# Mutating an antibody Fv against a DUF3219 protein

The target was a DUF3219 domain-containing protein from Bacillales.

Target sequence: MVKEMKLNDHTFELTGFEEREENGRLVVSVKFNVTSEEYHDVTTLLYEEVFNISVPEKDMKFKGVITNYLTSLDNLYEDGQTGEYQVTFTEIE

Starting Fv, numbered sequentially along each chain: VH: QVQLQQSGPRLVRPSQTLSLTCAISGDSLNSFGVTWNWIRQSPSRGLEWLGYTLQFPFVLNDYAVSVKSRITVNPDTSRNQFTLQLNSVTPEDTALYYCARFSPPFPGQYWGQGTLVTVSS VL: QSALTQPASVSGSPGQSITISCTGTSSDVGSYDYVSWYQQHPDKAPKVLLYYNYLRPSGVSSRFSGSKSGNTASLTISGLQAEDQADYHCSSKLDGFKRVFGGGTKLTVL

In silico complex, binder last:
Amino acid sequence: MVKEMKLNDHTFELTGFEEREENGRLVVSVKFNVTSEEYHDVTTLLYEEVFNISVPEKDMKFKGVITNYLTSLDNLYEDGQTGEYQVTFTEIE
Amino acid sequence: QVQLQQSGPRLVRPSQTLSLTCAISGDSLNSFGVTWNWIRQSPSRGLEWLGYTLQFPFVLNDYAVSVKSRITVNPDTSRNQFTLQLNSVTPEDTALYYCARFSPPFPGQYWGQGTLVTVSS
Amino acid sequence: QSALTQPASVSGSPGQSITISCTGTSSDVGSYDYVSWYQQHPDKAPKVLLYYNYLRPSGVSSRFSGSKSGNTASLTISGLQAEDQADYHCSSKLDGFKRVFGGGTKLTVL
Repeated sequence: MVKEMKLNDHTFELTGFEEREENGRLVVSVKFNVTSEEYHDVTTLLYEEVFNISVPEKDMKFKGVITNYLTSLDNLYEDGQTGEYQVTFTEIE
Repeated sequence: QVQLQQSGPRLVRPSQTLSLTCAISGDSLNSFGVTWNWIRQSPSRGLEWLGYTLQFPFVLNDYAVSVKSRITVNPDTSRNQFTLQLNSVTPEDTALYYCARFSPPFPGQYWGQGTLVTVSS
Repeated sequence: QSALTQPASVSGSPGQSITISCTGTSSDVGSYDYVSWYQQHPDKAPKVLLYYNYLRPSGVSSRFSGSKSGNTASLTISGLQAEDQADYHCSSKLDGFKRVFGGGTKLTVL
């Protein structure tokens, strides 16, 4: 299972990874955990929407845009909690 | 299907407050990462972005510099709607006003029907 | 707020291709891929044609395509049709979620 992804200069440890092709474009869906201490910085990064993405284990590099979010943020108001991001990226070039 | 329904007065006198409402159906004001925007259009300035509110995962608001001192965009979660409040209007604020939903991947896919607001004596 | 520069008007004949430019700076166009394009017929709200420079929503014809070179994003309409006659607007995302629009381009199909 693919365990590492980079968004620009930021490294994420993945708990899920899927790749597919839609309309001739690479589409990558990932899952990763976020602690209540991390969520502001991670959310702020994701608000950039477009990223240089690399998945070293697949020798994969592309520029992608977020095309879907799914997240469990309900507990991230409290210290010591962990939520999950599920994010889909679509190749744009 | 997302729909944005606008309401509010079409005639406002100079120095008064322009107030418009955008009601959302088929989506939630609290949808993750969605900005709820006001944009106006006039022959002399074209389309002009005014400001937005974003409710989730944390609250943000921002406004165009040209109106920043006079504008507020307010959410109303219980009615699933948001409002534009523009204070101290002048005839230069006469325009067709739109609300619009901007989100990845769909910036500007859904617009309200538009409200032509005239500012005059 | 900076503005994006579009030509005031363009024209073309049915079946031709035309290109509409949207010129900004490195901070709103050149270094990023946030440009969206909108078609607006008279008395209608804008309808999105492209977003993130290159992507088309479902239901938008593949005749509409986008490109970028330097600080200029471009909308190309191939196989021009009479119903393409409309105003075309570009916009981009600035720092945070602020938006900026171009001045608009009137396309005439002759």

Nothing here was measured: the structures were predicted, and every binding outcome was inferred from them.

## CDR-H2 and the VL loops

Variant 1 combined VH P57Y, VH L60N and VL D33V. VH P57 had rested on target T43 and Y47, VH L60 had grazed Y47, and VL D33 had formed a salt bridge with target K63. The variant scored below the starting design, which remained the incumbent. The pose shifted, with the new tyrosine reaching target S36, E78 and D79, and the salt bridge disappeared. Either the added bulk or the lost charge could have been responsible.

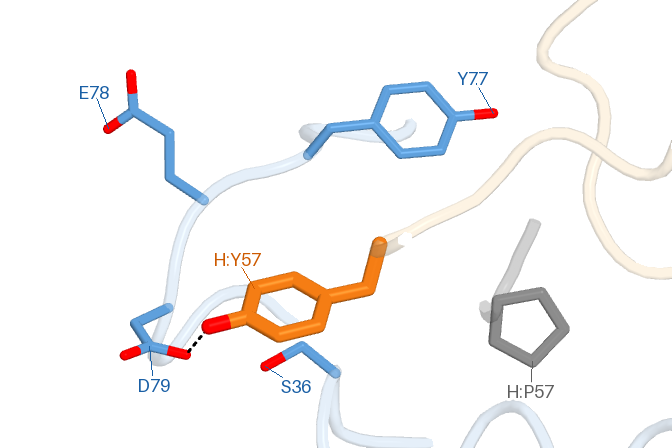
VH P57Y near target S36, E78 and D79, with the old binder overlaid on the new pose (old side chain gray, new orange, target blue). The close-ups each come from a single predicted structure, whose polar contacts are dashed; the text goes by what most predictions agree on, which may be fewer bonds.

Variant 2 carried VH P57L, VH L60Y and VL F97Q, replacing residues that all lay against or near target Y47. The calculation disfavored it. The leucine turned to target Y39 and Y77, the tyrosine hydrogen-bonded to H40, and the glutamine bonded to the Y47 backbone. These polar contacts apparently did not repay the lost nonpolar cover on Y47.

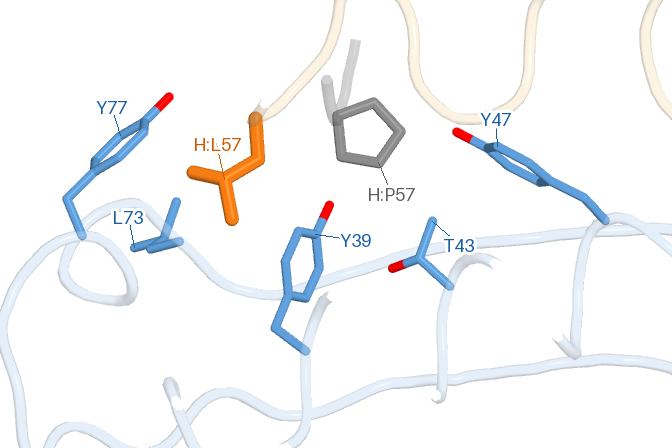
VH P57L among target Y39, T43, Y47 and Y77.

Variant 3 introduced VH F58D, VL Y34L and VL Y54S. VH F58 had covered target H40, T43 and Y47, VL Y34 had hydrogen-bonded to the target E48 backbone, and VL Y54 had leaned on target I92. It was predicted to bind much more weakly. The aspartate made only a hydrogen bond to H40, the leucine lost the E48 bond, and the serine just reached target R25. Removing so much aromatic surface at once was probably costly.

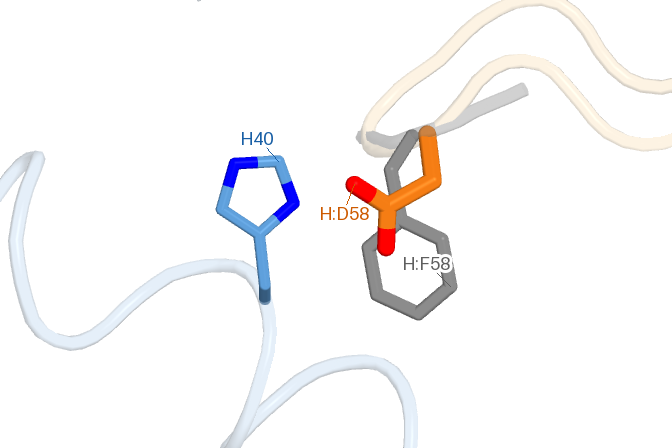
VH F58D beside target H40, with the old binder overlaid on the new pose.

## CDR-H1 and its neighbors

Variant 4 joined VH G33L, F58Y and F106T. VH G33 had only brushed target Y47, VH F58 had lain along the helix bearing that residue, and VH F106 had no lasting contact. The calculation favored this variant, and it became the incumbent. The leucine settled against Y47, the tyrosine moved to target Y39, and VL K93 gained a salt bridge with target E49. Filling the space beside Y47 plausibly helped, although no mutation was isolated.

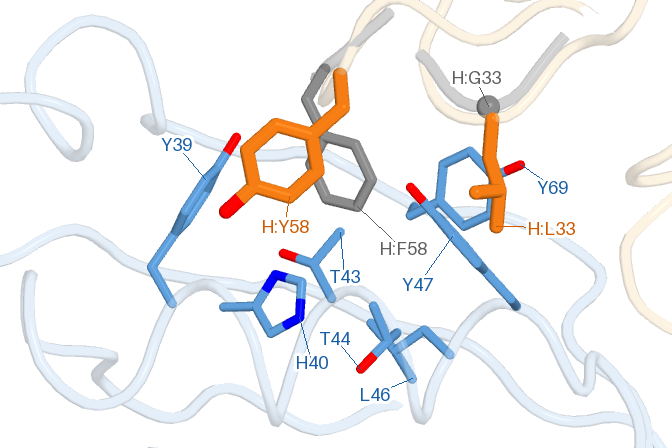
VH F58Y and G33L with target Y39, H40, T43 and Y47.

Variant 5 paired VH F32E with VH T35I. The phenylalanine had contacted target Y69 and L73, while the threonine had no consistent partner. The pair was predicted to strengthen binding and was carried forward. The glutamate kept a backbone hydrogen bond to Y69 and added a hydrogen bond to target T71. VH I35 and L54 closed around target Y47, to which the VH L33 backbone now bonded. Better enclosure of that ring and a polar partner for T71 may both have contributed.

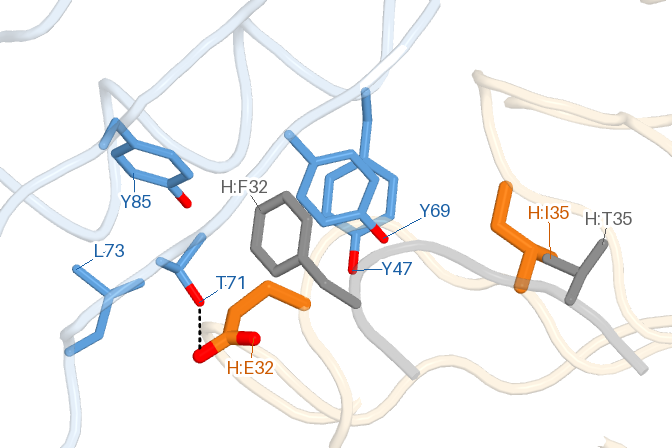
VH F32E and T35I with target Y47, Y69, T71 and L73.

Variant 6 combined the reversion VH E32F with VL Y54S. The glutamate had engaged target Y69, T71 and L73, and the tyrosine had rested on target E93. It scored below the incumbent. The phenylalanine lay among target T43, Y47, Y69 and Y85, and the serine bonded to target R25. However, the T71 hydrogen bond and the VL K93 salt bridge were lost, which perhaps outweighed the extra packing.

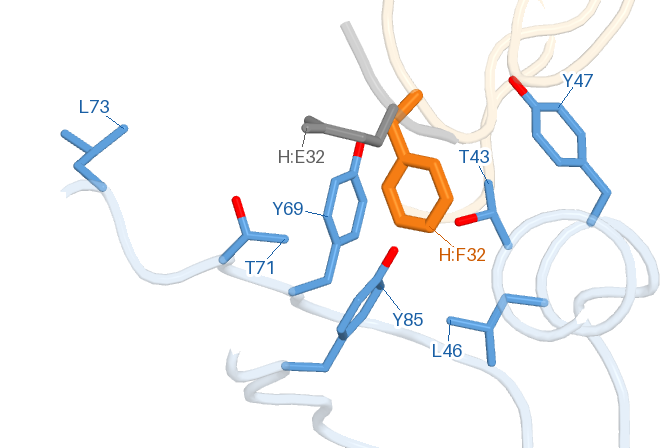
VH E32F among target T43, Y47, Y69, T71 and Y85.

## CDR-H3 and the surrounding loops

Variant 7 carried VH Y58L and P104R. The tyrosine had touched target H40 and hydrogen-bonded to T44, and the proline had sat on target E49 and I66. The combination was predicted to be severely damaging. The leucine hardly reached the target. The arginine bonded to the target L46 backbone, but VH L33 lost its bond to target Y47 and VH I35 came away from it, suggesting that the long, charged side chain disturbed CDR-H1.

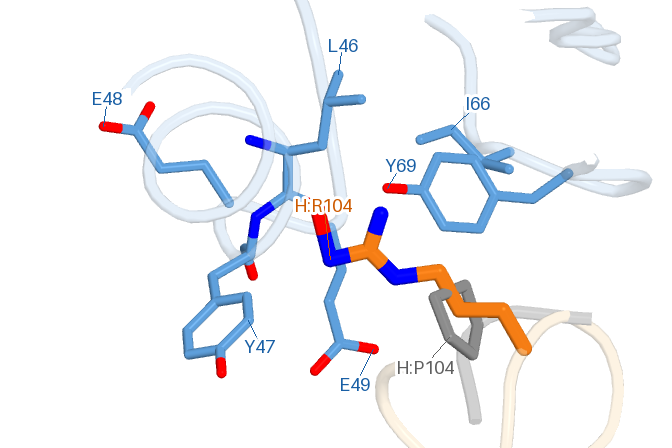
VH P104R near target L46, Y47, E49 and I66.

Variant 8 introduced VH P107G, VL N53V and VL Y54S. The proline had skimmed target E49, the asparagine had no stable contact, and the tyrosine had met target E93. It scored far below the incumbent. Neither glycine nor valine engaged the target, and the serine bonded to target R25. VL K93 lost its links to target E49 and the Y47 backbone. The harm may have been indirect, through altered loop shape or flexibility.

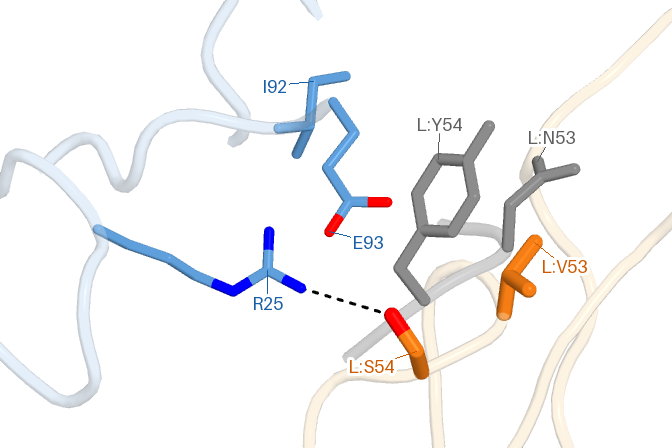
VL Y54S and N53V with target R25, I92 and E93.

Variant 9 comprised VH L33N, VL Y34N and VL L55Q. VH L33 had nestled against target L46, Y47 and Y69, VL Y34 had engaged target E48 and V50, and VL L55 had touched target R25 and I92. The calculation strongly disfavored it. No reliable complex emerged, so the new contacts were unknown. Polar amides were presumably poor substitutes at these largely nonpolar contacts.

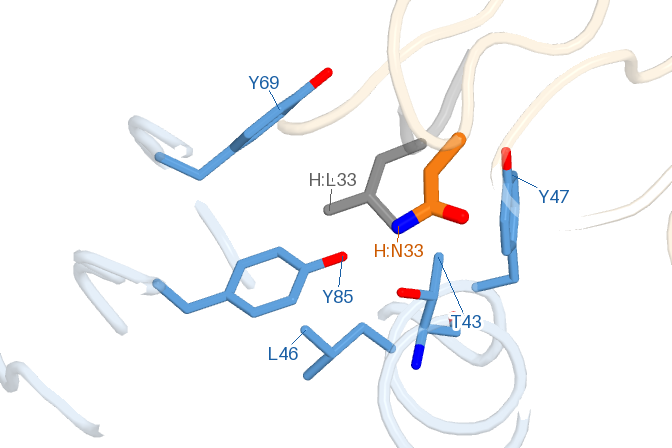
VH L33N overlaid on the earlier design's pose, near target L46, Y47 and Y69.

Variant 10 combined VH E32F, F56H and Y58D. VH E32 had bonded to target T71, VH F56 had covered target Y39, T43 and L73, and VH Y58 had met target H40 and T44. The set was predicted to be tolerated, scoring about level with the incumbent, which was retained. The phenylalanine lay on target Y69 and L73, while histidine and aspartate hydrogen-bonded to Y39 and H40, respectively. Backbone bonds to target Y69 and Y47 survived. Thus neither VH E32 nor an aromatic at VH 58 seemed essential.

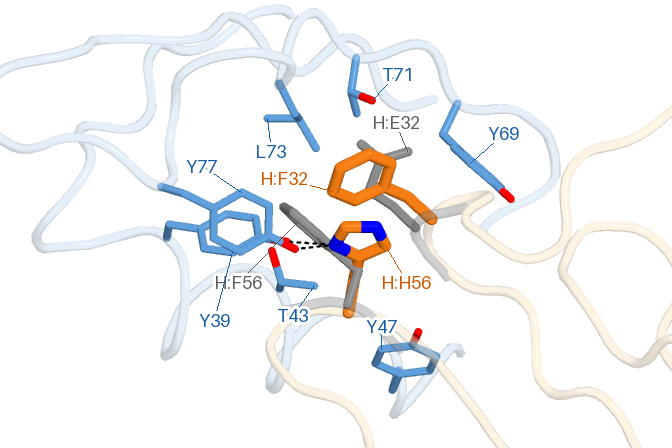
VH E32F and F56H with target Y39, Y47, Y69, T71 and L73.

## The surface around target Y47, E49 and Y69

Variant 11 carried VH L33W, VL Y52I and VL K93N. The leucine had contacted target L46, Y47 and Y69, while the tyrosine and lysine had held target E49 by a hydrogen bond and a salt bridge. These mutations were predicted to weaken binding greatly. The tryptophan extended to target T43 and Y85, but both polar links to E49 vanished. Stripping partners from that carboxylate was a likely cost, and the bulky indole may have added to it.

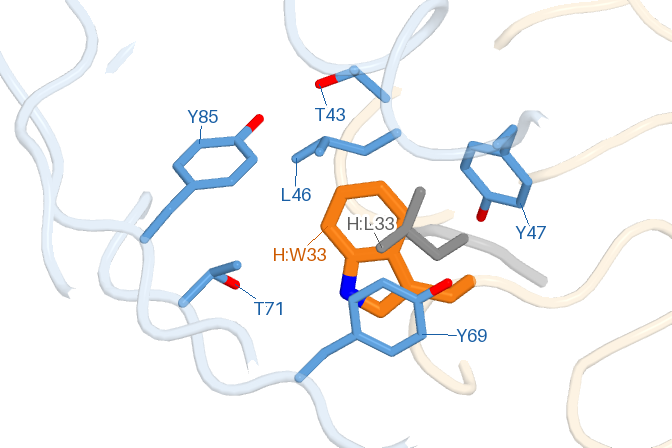
VH L33W among target T43, L46, Y47, Y69 and Y85.

Variant 12 introduced VH P104V, VH P105S and VL Y54S. VH P104 had rested on target E49 and I66, VH P105 on target T67 and Y69, and VL Y54 on target E93. Predicted to bind more tightly, it became the incumbent. The valine kept its predecessor's partners and added target Y47 and Y69, VH S105 added I66, and VL S54 only grazed target R25. A compact branched residue seemed to suit the space between helix and strand. VL Y54S had also appeared in disfavored variants, so its own effect remained unresolved.

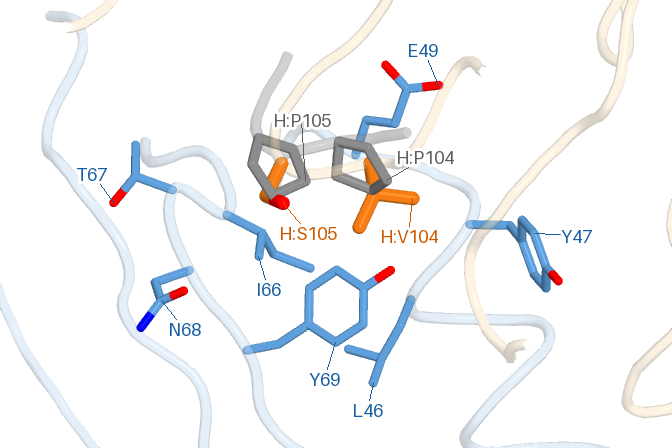
VH P104V and P105S with target Y47, E49, I66, T67 and Y69.

Variant 13 joined VH V34M, VH R101L and VL Y52V. Both VH residues had marginal contact with target Y69, the valine also with Y47, whereas VL Y52 had bonded to target E49 and covered V50 and V65. It scored far below the incumbent. The new VH residues made little or no contact, and VL V52 touched target V65 and I92 but not E49. VH E32 also lost its bonds to target Y69 and T71. As in variant 11, removing the tyrosine was a plausible cause, though CDR-H1 was disturbed too.

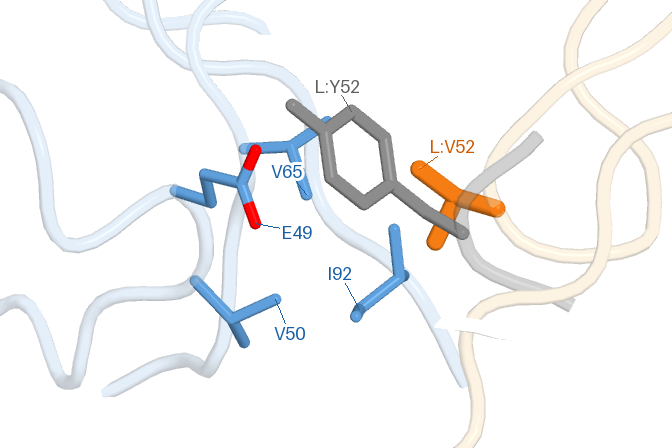
VL Y52V beside target E49, V50, V65 and I92.

Variant 14 paired VH L33W with VH V34F. The leucine had fitted among target T43, L46, Y47 and Y69, with the valine at the edge of that patch. The pair was predicted to be highly damaging. The Fv could not be placed with confidence, leaving no contacts to interpret. Adjacent large aromatics may have overcrowded the loop.

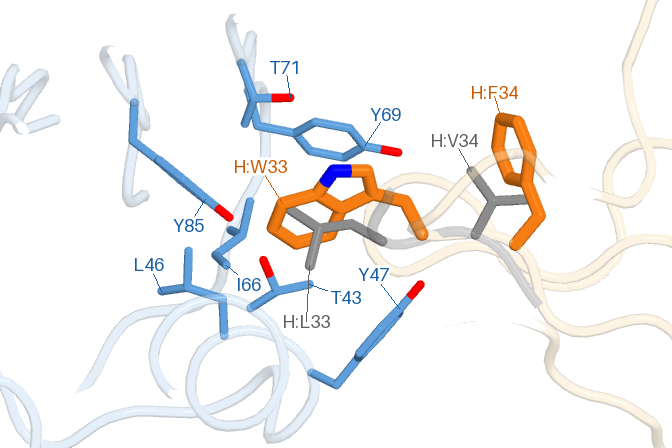
VH L33W and V34F with target T43, L46, Y47 and Y69.

Variant 15 carried VH P57G and V104Y. The proline had lain on target Y39, H40 and T43, and the valine on target Y47, E49, I66 and Y69. The calculation heavily disfavored it. The glycine kept only faint contacts, while the tyrosine left Y47 and E49 to lie along target I66 to Y69. VH E32 traded its hydrogen bonds for others, losing the one to target T71. The tyrosine was probably too large, and the glycine may have loosened CDR-H2.

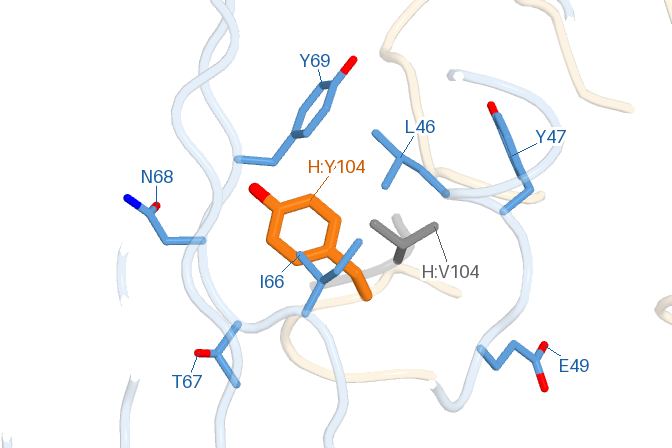
VH V104Y near target Y47, E49 and I66 to Y69.

## The whole interface

Variant 12 was the best design, scoring far above the start with a confidently predicted interface. It carried VH F32E, G33L, T35I, F58Y, P104V, P105S and F106T, together with VL Y54S.

Final Fv: VH: QVQLQQSGPRLVRPSQTLSLTCAISGDSLNSELVIWNWIRQSPSRGLEWLGYTLQFPYVLNDYAVSVKSRITVNPDTSRNQFTLQLNSVTPEDTALYYCARFSVSTPGQYWGQGTLVTVSS VL: QSALTQPASVSGSPGQSITISCTGTSSDVGSYDYVSWYQQHPDKAPKVLLYYNSLRPSGVSSRFSGSKSGNTASLTISGLQAEDQADYHCSSKLDGFKRVFGGGTKLTVL

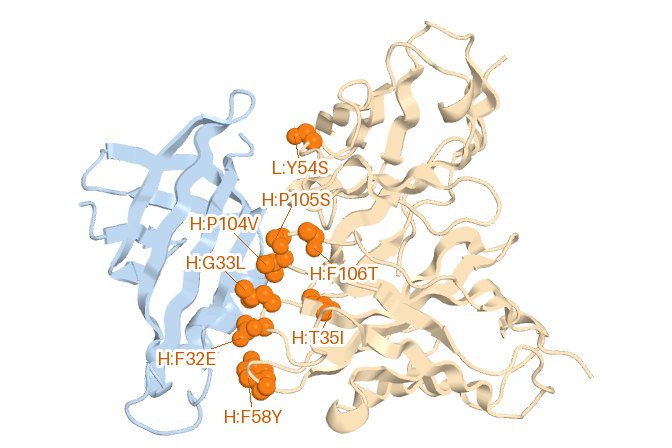
The final complex, with the target pale blue, the binder pale orange and side chains that differ from the start as orange spheres.

Because mutations always came in groups, the preferences at single positions remained inferences. The predictions favored enclosing target Y47 with moderately sized aliphatic side chains at VH 33, 35 and 104, supported by VH L54 and VL F97. They also favored proline at VH 57 against the target helix, and CDR-H1 backbone bonds to target Y47 and Y69. Glutamate at VH 32 suited target T71, although VH 32, 56 and 58 accepted a joint replacement.

On the VL side, the predictions favored polar complementarity: tyrosine at VL 52 and lysine at VL 93 for target E49, tyrosine at VL 34 for the target E48 backbone, and aspartate at VL 33 for target K63. They disfavored combinations that removed those partners, replaced VH P57, put asparagine or tryptophan at VH 33, or put arginine or tyrosine at VH 104.